The target is a bacterial transposase IS110-like N-terminal domain-containing protein.

Target sequence: MEQFYLGADISKGYSDFILIDKHKQPVDGNFQLDDTVAGHVQLYEQLSRFFSEHPGAEIFAAVESTGGYENNWYSALLKFQGSLNVKTARLNPEGVYCNSKADLKRTITDKVSALSIAEYQISHPEKIIYQQEDSVIPE

Starting minibinder sequence: QEYELKVFDAKNDVYLTVRAKRDDNGKIIIEVIIIYKDKDGKIEEITFNVYPHKEFKEDKNIKKAIRKIAYMFLDLLSNFTKDKDGDGKVEFHQ

A model of the two together, with the target as the first chain:
């Protein structure tokens, strides 16, 4: 099973995303989506296209907890798990920041990036609890 | 062969059409059309595709997939409507 990692850097009203493979190589460049119906639909469409091009892939998606701005994105990713092979986690910003320093990635600022959030999942899988919905949506 | 599901959520004024069709190569593509009112009362329309990553060998699996997609997007839109606790009717047309 080919494993991929989605990092979501949450801002007020939008989020930056990056999808990387298990070797920390970006699948594509960063992309930004608004926290609107259109943005959420666009995320789903992009992920759906990705899975059509990578059959049998699995995406581990992480959003950084940002005091509630992440709620719509986290909720959306959880809902996507019903039809896409996505596992979703919410991460503590402090842990992601400390991992960046441990990997000798010096940041000039204390900002946490979508890439850092994606890479944290590879570096510290044991510290992450992914929400695994095994429910088939009943009729 | 084409499959279509139309849904009207009267409480949230959401119209949803989910249609499965074959592309030029015979692969199933699911088209979704969403018509809804945003929080300011403006009517918006979004059309997009869903790309199945699984083969659909049986018609019942296609019907199940488009129903699952419809429920997911209706639930997703509740994050952006004024009445998240509405109990409007949902009608399915096959």
């Amino acid at each position: 099973m080919e494993q991929f990692y989605l990092g979501a850097d949450i801002s007020k009203g939008y989020s930056d995303f990056i999808l990387i493979d298990k070797h920390k190589q970006p699948v594509d460049g960063n992309f930004q989506l608004d926290d609107t119906v259109a943005g959420h639909v666009q995320l789903y469409e992009q992920l759906s296209r990705f899975f059509s091009e990578h059959p049998g892939a699995e995406i581990f998606a992480a959003v950084e907890s940002t005091g509630g701005y992440e709620n719509n994105w986290y909720s959306a990713l959880l809902k996507f798990q019903g039809s896409l092979n996505v596992k979703t986690a919410r991460l503590n910003p402090e842990g992601v920041y400390c991992n960046s320093k441990a990997d000798l990635k010096r940041t000039i600022t204390d900002k946490v990036s979508a890439l850092s959030i994606a890479e944290y999942q590879i570096s510290h899988p044991e510290k992450i609890i992914y929400q695994q919905e095994d429910s088939v949506i009943p009729e | 062969q084409e499959y279509e599901l139309k849904v009207f959520d009267a409480k949230n004024d959401v119209y949803l059409t989910v249609r499965a069709k074959r592309d030029d190569n015979g692969k199933i593509i699911i088209e979704v059309i969403i018509i809804y009112k945003d929080k300011d009362g403006k009517i918006e329309e979004i059309t997009f595709n869903v790309y199945p990553h699984k083969e659909f060998k049986e018609d019942k699996n296609i019907k199940k997939a488009i129903r699952k997609i419809a429920y997911m997007f209706l639930d997703l839109l509740s994050n952006f409507t004024k009445d998240k606790d509405g109990d409007g009717k949902v009608e399915f047309h096959q």

All structures and effects on binding described here come from computational prediction, not from laboratory measurement.

## Step 1: Two helix phenylalanines

On the binder's helix, Phe73 rests against target Val41 and Tyr44, while Phe80 covers target Asp35, Thr36, Val37 and His40. What happens with Phe73Tyr/Phe80Thr?

The design is predicted to bind far worse, so the starting sequence remains the running best. No reliable bound structure emerges, leaving no new contacts to inspect. Both mutations add a hydroxyl near a target valine, which may be costly to bury.

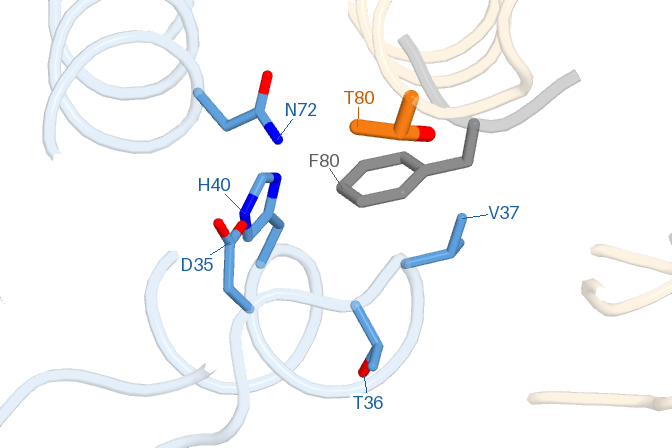
Phe80Thr, with the old side chain in gray, the new one in orange, and target Asp35, Thr36, Val37, His40 and Asn72 in blue. The close-ups each come from a single predicted structure, whose polar contacts are dashed; the text follows the consensus of the predictions, so the two can differ.

## Step 2: Two acidic side chains

Binder loop residue Tyr51 touches and hydrogen-bonds to target Ser48 and Arg49. Binder Lys68 lies against target Gly82 and Ser83, bonding to the glycine's backbone. How does Tyr51Asp/Lys68Glu fare?

Predicted affinity is much lower, and the pair is dropped. Asp51 keeps the backbone bond to Ser48 and reaches target Ser52, but loses Arg49, while Glu68 has no lasting partner. A carboxylate cannot replace lysine as a hydrogen-bond donor, which may be part of the cost.

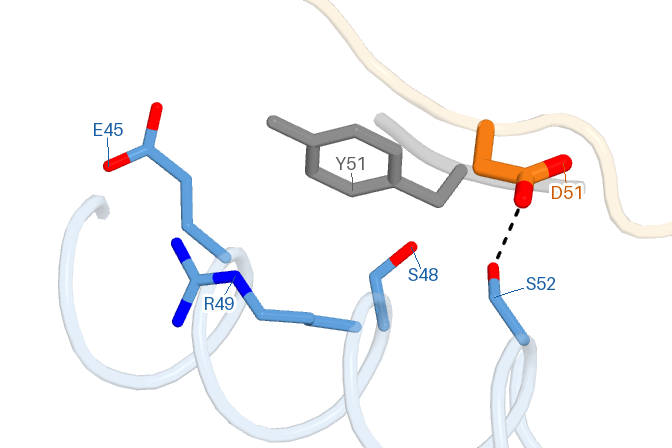
Tyr51Asp beside target Glu45, Ser48, Arg49 and Ser52.

## Step 3: Valines in the helix

Binder Ile69 only grazes target Tyr44, whereas binder Met72 lies across target Tyr44, Lys79 and Phe80. What does Ile69Val/Met72Val do?

It is strongly disfavored by the calculation. Val69 still grazes Tyr44, and Val72 keeps both aromatic partners but loses Lys79. Shorter reach and valine's modest helix-forming tendency are plausible causes.

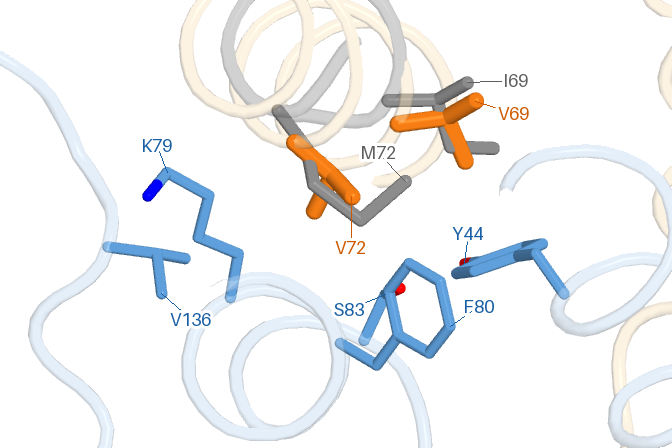
Ile69Val/Met72Val with target Tyr44, Lys79, Phe80, Ser83 and Val136.

## Step 4: One smaller, one larger

Val50, on the binder's fourth strand, contacts target Tyr44, and binder Phe80 sits by target Val37 and His40. What comes of Val50Ala/Phe80Trp?

This variant is predicted to bind worse. Ala50 hardly reaches Tyr44, while Trp80 exchanges target Asp35 for Asn72. Either thinner packing on the tyrosine or an awkward fit of the larger ring could be responsible.

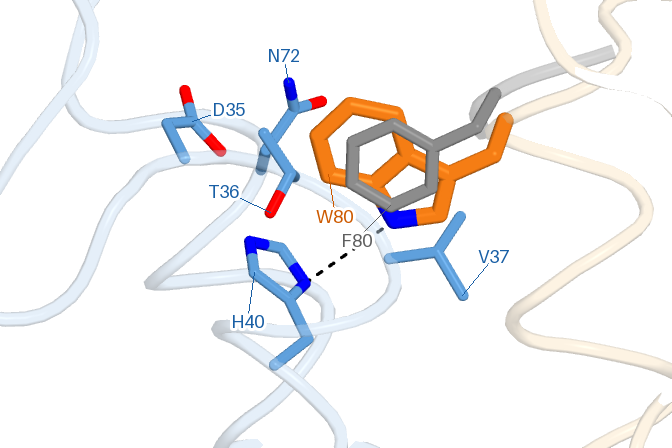
Phe80Trp among target Asp35, Thr36, Val37, His40 and Asn72.

## Step 5: Methionines for rings

Binder Phe48 and Phe73 both touch target Val41, with Phe73 also meeting target Tyr44. Binder Pro52 brushes target Ser52. How does Phe48Met/Pro52Ile/Phe73Met compare with the running best?

Its predicted affinity is lower. Met48 spreads over target Val41, Tyr44 and Glu45, but Met73 loses Val41 and Ile52 makes no stable contact. Flexible chains may fill this surface less well than rings, and removing proline may loosen the loop.

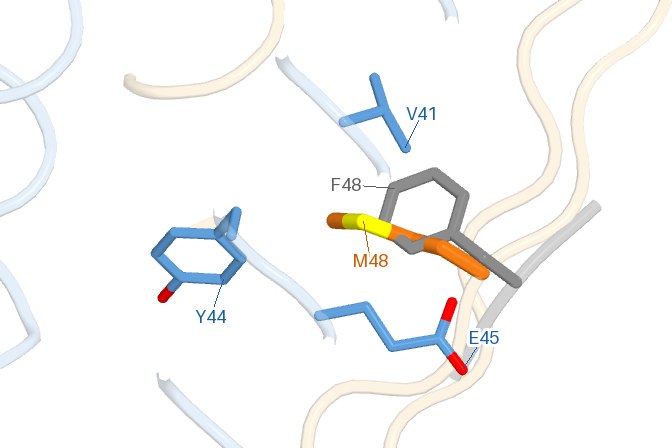
Phe48Met against target Val41, Tyr44 and Glu45.

## Step 6: Tyrosines in the helix

Binder Arg67 has no regular partner on the target, while binder Leu77 leans on target Val37. Does Arg67Tyr/Leu77Tyr help or hurt?

The calculation disfavors it. Tyr67 stays unengaged and Tyr77 still meets Val37, so the contacts do not explain the result.

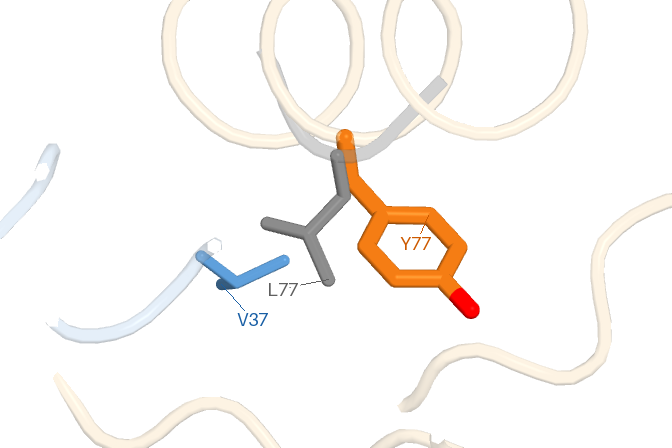
Leu77Tyr next to target Val37.

## Step 7: Histidine and glycine

The running best is still the starting design, whose Ile69 skims target Tyr44 and whose loop residue Lys82 makes no lasting target contact. What follows from Ile69His/Lys82Gly?

The design is predicted to bind better and becomes the running best, carrying both mutations forward. His69 both packs against Tyr44 and hydrogen-bonds to it, while binder Gly82 remains unengaged. A polar ring suits tyrosine's ring and hydroxyl, making this a likely explanation, although the two mutations are not tested separately.

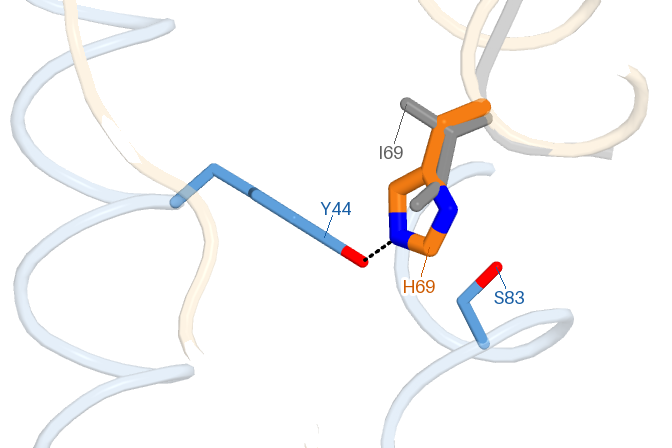
Ile69His with target Tyr44 and Ser83.

## Step 8: Nonpolar replacements

Binder Tyr51 hydrogen-bonds to target Ser48 and Arg49, and the new His69 to target Tyr44. What is the effect of Tyr51Leu/His69Phe?

Predicted affinity is far lower than for the running best. Leu51 retains only the backbone bond to Ser48, and Phe69 touches target Tyr44 and Ser83 without a hydrogen bond. Neither new side chain has a polar group, so the lost bonds probably contribute.

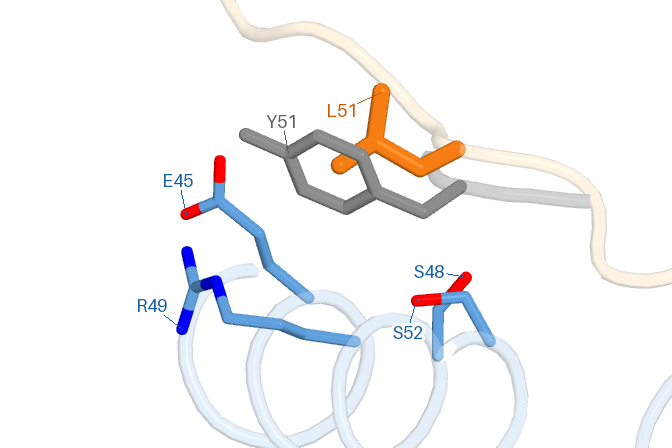
Tyr51Leu near target Glu45, Ser48, Arg49 and Ser52.

## Step 9: Along one helix face

Binder Phe73 contacts target Val41 and Tyr44, binder Leu76 meets target His40 and Ala76, and binder Phe80 covers the patch around target Val37. How does Phe73His/Leu76Met/Phe80Leu turn out?

It is predicted to bind much worse, and the binder cannot be placed with confidence. Putting polar histidine against Val41 is one possible cause, but the three effects cannot be separated here.

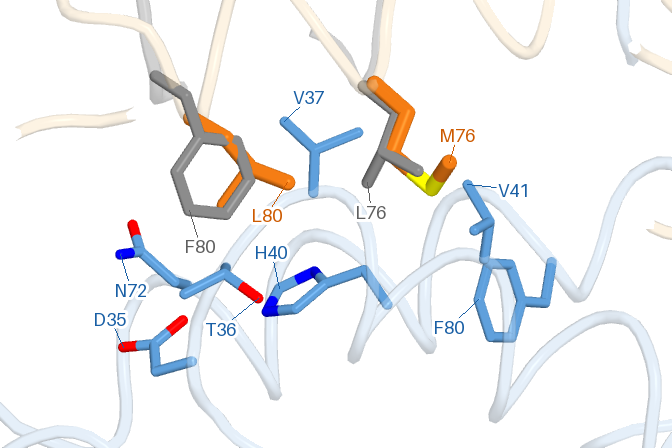
Leu76Met/Phe80Leu with target residues including Val37, His40, Val41 and Phe80.

## Step 10: Two methionines and a tyrosine

Binder Asp75 forms a salt bridge with target Lys79. Nearby, binder Phe73 spans target Val41 and Tyr44, and binder Phe80 adjoins target Asp35 and His40. What does Phe73Met/Asp75Met/Phe80Tyr bring?

The calculation strongly disfavors the combination. Tyr80 adds hydrogen bonds to Asp35 and His40, but Met75 touches Lys79 without pairing charges, and Met73 again loses Val41. The new bonds apparently cannot offset the other changes.

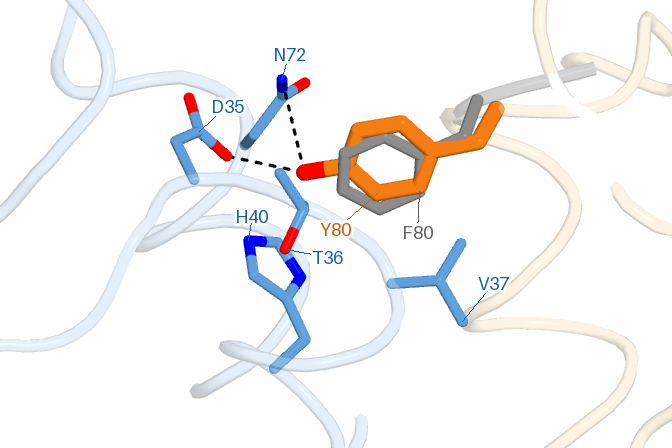
Phe80Tyr facing target Asp35, Thr36, Val37, His40 and Asn72.

## Step 11: Polar residues on the strand

On the binder's fourth strand, Ile46 covers target Val37 and Ala38, and Phe48 covers target Val41 and Glu45. Where does Ile46Thr/Phe48Asn lead?

It leads to much lower predicted affinity. Neither new residue holds a contact, and the binder shifts, losing its backbone bond to target Ser48 and bringing its own Tyr3 and Leu5 onto the target. The hydrophobic pair probably helps hold the strand in position.

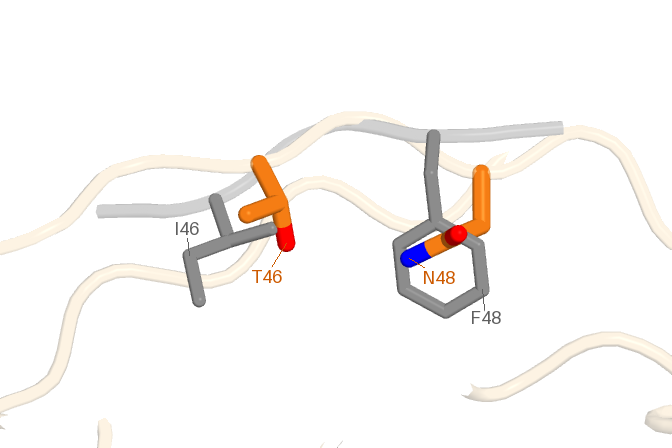
Ile46Thr/Phe48Asn, with the old binder overlaid on the new pose and no target residue near enough to draw.

## Step 12: Histidines and an arginine

Binder Tyr51 bonds to target Ser48 and Arg49, binder Asn79 bonds to target Ser75, and binder Phe80 lies over target Val37 and His40. What about Tyr51His/Asn79Arg/Phe80His?

The variant is predicted to bind far worse. His80 keeps the old neighbors and adds a hydrogen bond to His40, but His51 and Arg79 make only glancing contact. The bonds lost at those two positions, or extra polarity beside Val37, may account for it.

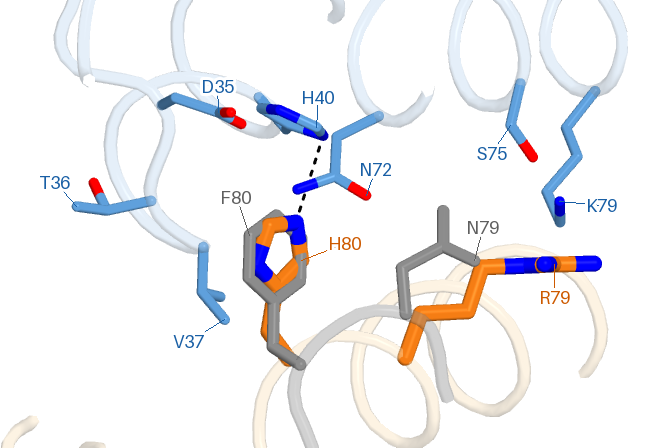
Asn79Arg/Phe80His with target residues including Val37, His40, Ser75 and Lys79.

## Step 13: Serine and leucine

Binder Asp75 pairs with target Lys79, and binder Phe80 touches target Asp35, Thr36, Val37, His40 and Asn72. How does the calculation treat Asp75Ser/Phe80Leu?

Predicted affinity is about the same, and the running best stands. Ser75 touches Lys79 without a salt bridge, while Leu80 keeps Val37, His40 and Asn72. Unless opposing effects cancel, neither the bridge nor a ring at position 80 seems essential.

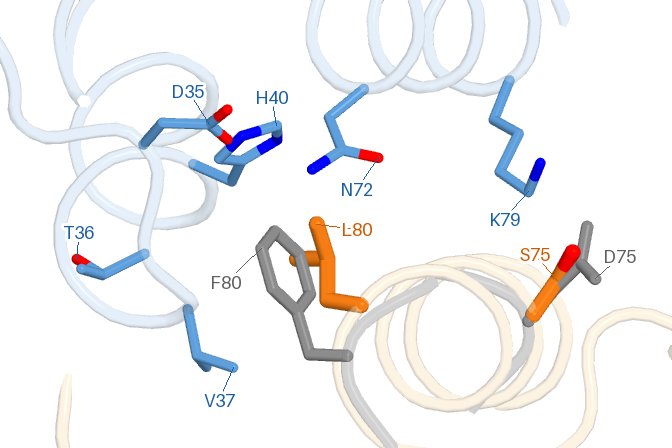
Asp75Ser/Phe80Leu with target residues including Val37, His40, Asn72 and Lys79.

## Step 14: Loop and helix together

Binder His53 rests on target Phe51, binder Asn79 bonds to target Ser75, and binder Phe80 occupies the patch around target Val37. What results from His53Ala/Asn79Tyr/Phe80Leu?

The calculation favors it, and all three mutations enter the running best. Ala53 still touches Phe51, Tyr79 lies along target Asn72, Ser75 and Lys79, and Leu80 meets target Val37, His40 and Asn72. Elsewhere, binder Tyr51 loses its hydrogen bond to target Arg49. Broader packing at 79 or a smaller loop residue might help, but no mutation can be credited alone.

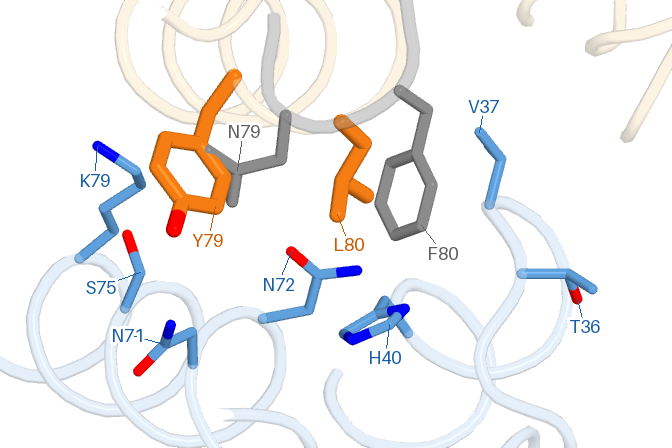
Asn79Tyr/Phe80Leu with target residues including Val37, His40, Asn72, Ser75 and Lys79.

## Step 15: Similar residues and the terminus

Binder Lys68 bonds to the backbone of target Gly82, binder Tyr79 covers target Asn72, Ser75 and Lys79, and the binder's terminal Gln94 has no stable partner. What does Lys68Arg/Tyr79Phe/Gln94Gly change?

The design is predicted to bind about equally well and is not adopted. Arg68 trades the Gly82 bond for a salt bridge with target Glu139, Phe79 keeps the same neighbors, and Gly94 stays free. The hydroxyl at 79 appears dispensable.

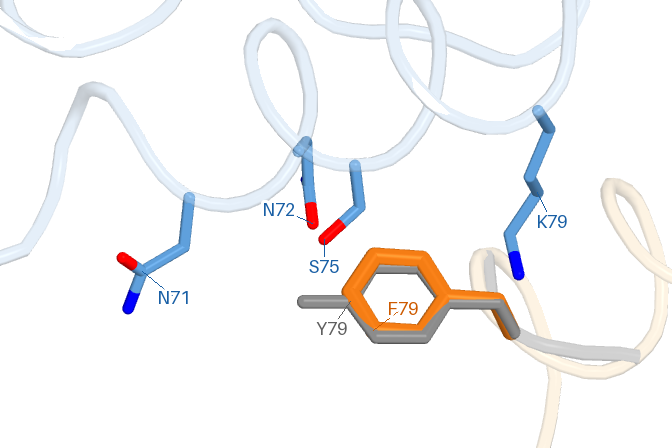
Tyr79Phe beside target Asn71, Asn72, Ser75 and Lys79.

## Step 16: Two aliphatic positions

Binder Ile46 sits on target Val37 and Ala38, while binder Leu76 now contacts target Ala76, Lys79 and Phe80. How does Ile46Ser/Leu76Ile do?

Predicted affinity is far lower. Ser46 only brushes target Ala38 and Val41, and Ile76 loses Lys79. As in step 11, a small polar residue at 46 probably gives up useful hydrophobic packing, though the altered branching at 76 may also matter.

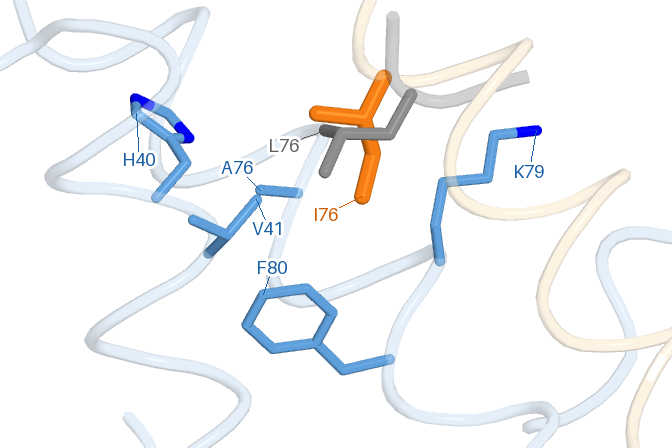
Leu76Ile among target His40, Val41, Ala76, Lys79 and Phe80.

## Step 17: Asparagine revisited

Binder Tyr79 lies along target Asn72, Ser75 and Lys79, and binder Gln94 remains unengaged. What happens with Tyr79Asn/Gln94Gly, which restores the original residue at 79?

The calculation has no clear preference, so the running best keeps Tyr79. Asn79 scarcely reaches those partners and Gly94 has none, while hydrogen bonds return from binder Asn49 and Tyr51 to target Glu45 and Arg49. This suggests that the tyrosine's packing alone does not explain step 14.

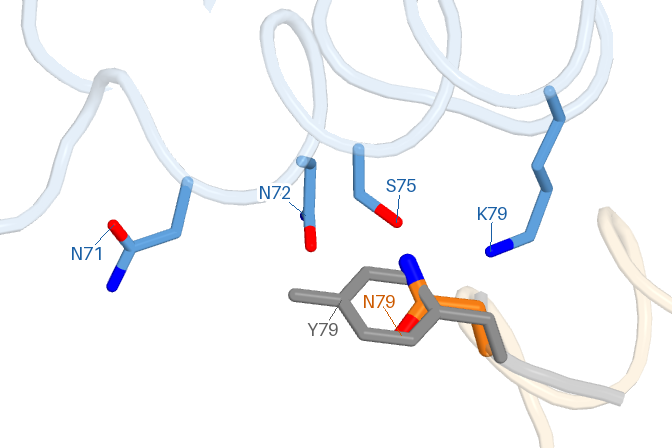
Tyr79Asn near target Asn71, Asn72, Ser75 and Lys79.

## Step 18: Across two strands

Binder Tyr36 touches target Val37, binder Phe48 covers target Val41 and Glu45, and binder Asn49 grazes target Glu45 and Ser48. What is the outcome of Tyr36Leu/Phe48Tyr/Asn49Ser?

It is predicted to bind much worse. Leu36 keeps Val37, Tyr48 adds target Tyr44 to the old contacts, and Ser49 still grazes Glu45. These contacts offer no clear reason for so large a change.

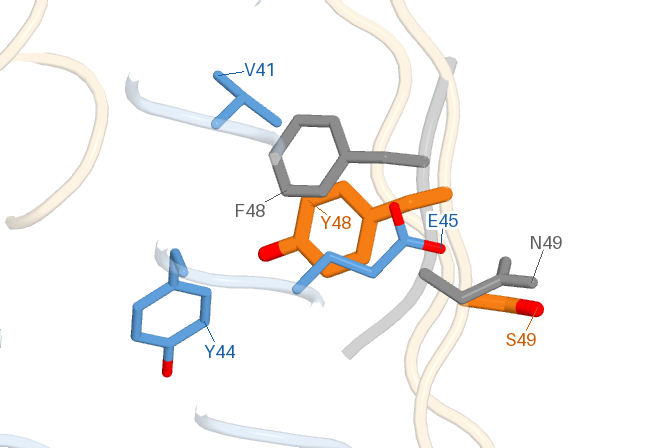
Phe48Tyr/Asn49Ser against target Val41, Tyr44 and Glu45.

## What the target wants

The best design overall comes from step 14. It carries His53Ala/Ile69His/Asn79Tyr/Phe80Leu/Lys82Gly and is predicted to bind far better than the start, with a confidently modelled interface.

Final sequence: QEYELKVFDAKNDVYLTVRAKRDDNGKIIIEVIIIYKDKDGKIEEITFNVYPAKEFKEDKNIKKAIRKHAYMFLDLLSYLTGDKDGDGKVEFHQ

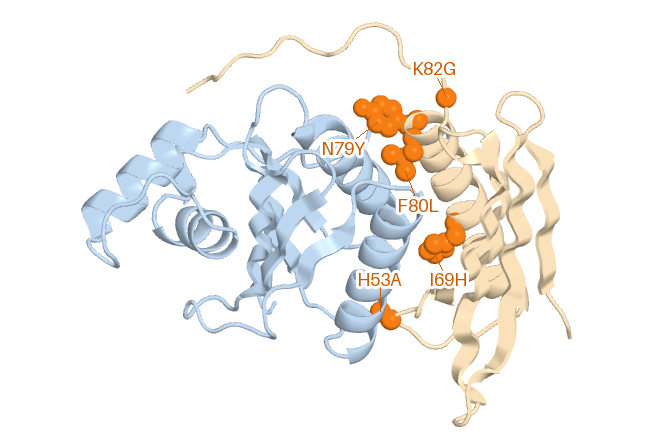
The final complex, with the target in pale blue, the binder in pale orange and side chains that differ from the start as orange spheres.

The predictions favor hydrophobic cover over target Val37, Val41 and Tyr44, supplied by the binder's Tyr36, Ile46, Phe48 and Val50 on the strands and Met72, Phe73 and Leu77 on the helix. Binder Met72 and Leu76 extend that cover to target Lys79 and Phe80. Around this core, the favored design places hydrogen bonds from binder His69 to target Tyr44, from the backbone of binder Tyr51 to target Ser48, and from binder Lys68 to target Gly82.

Other binder positions appear more forgiving: 68 also accepts arginine, 75 aspartate or serine, 79 tyrosine, phenylalanine or asparagine, and 80 leucine or phenylalanine, while alanine suffices at 53.

The calculation disfavors designs with small polar residues at binder positions 46 and 48, shortened side chains at 50 or 72, or replacements for Tyr51 or Phe73. Because every step combines mutations, these preferences are inferences. Together they favor keeping the hydrophobic core intact and adding polar groups where the target offers a partner at no cost to packing.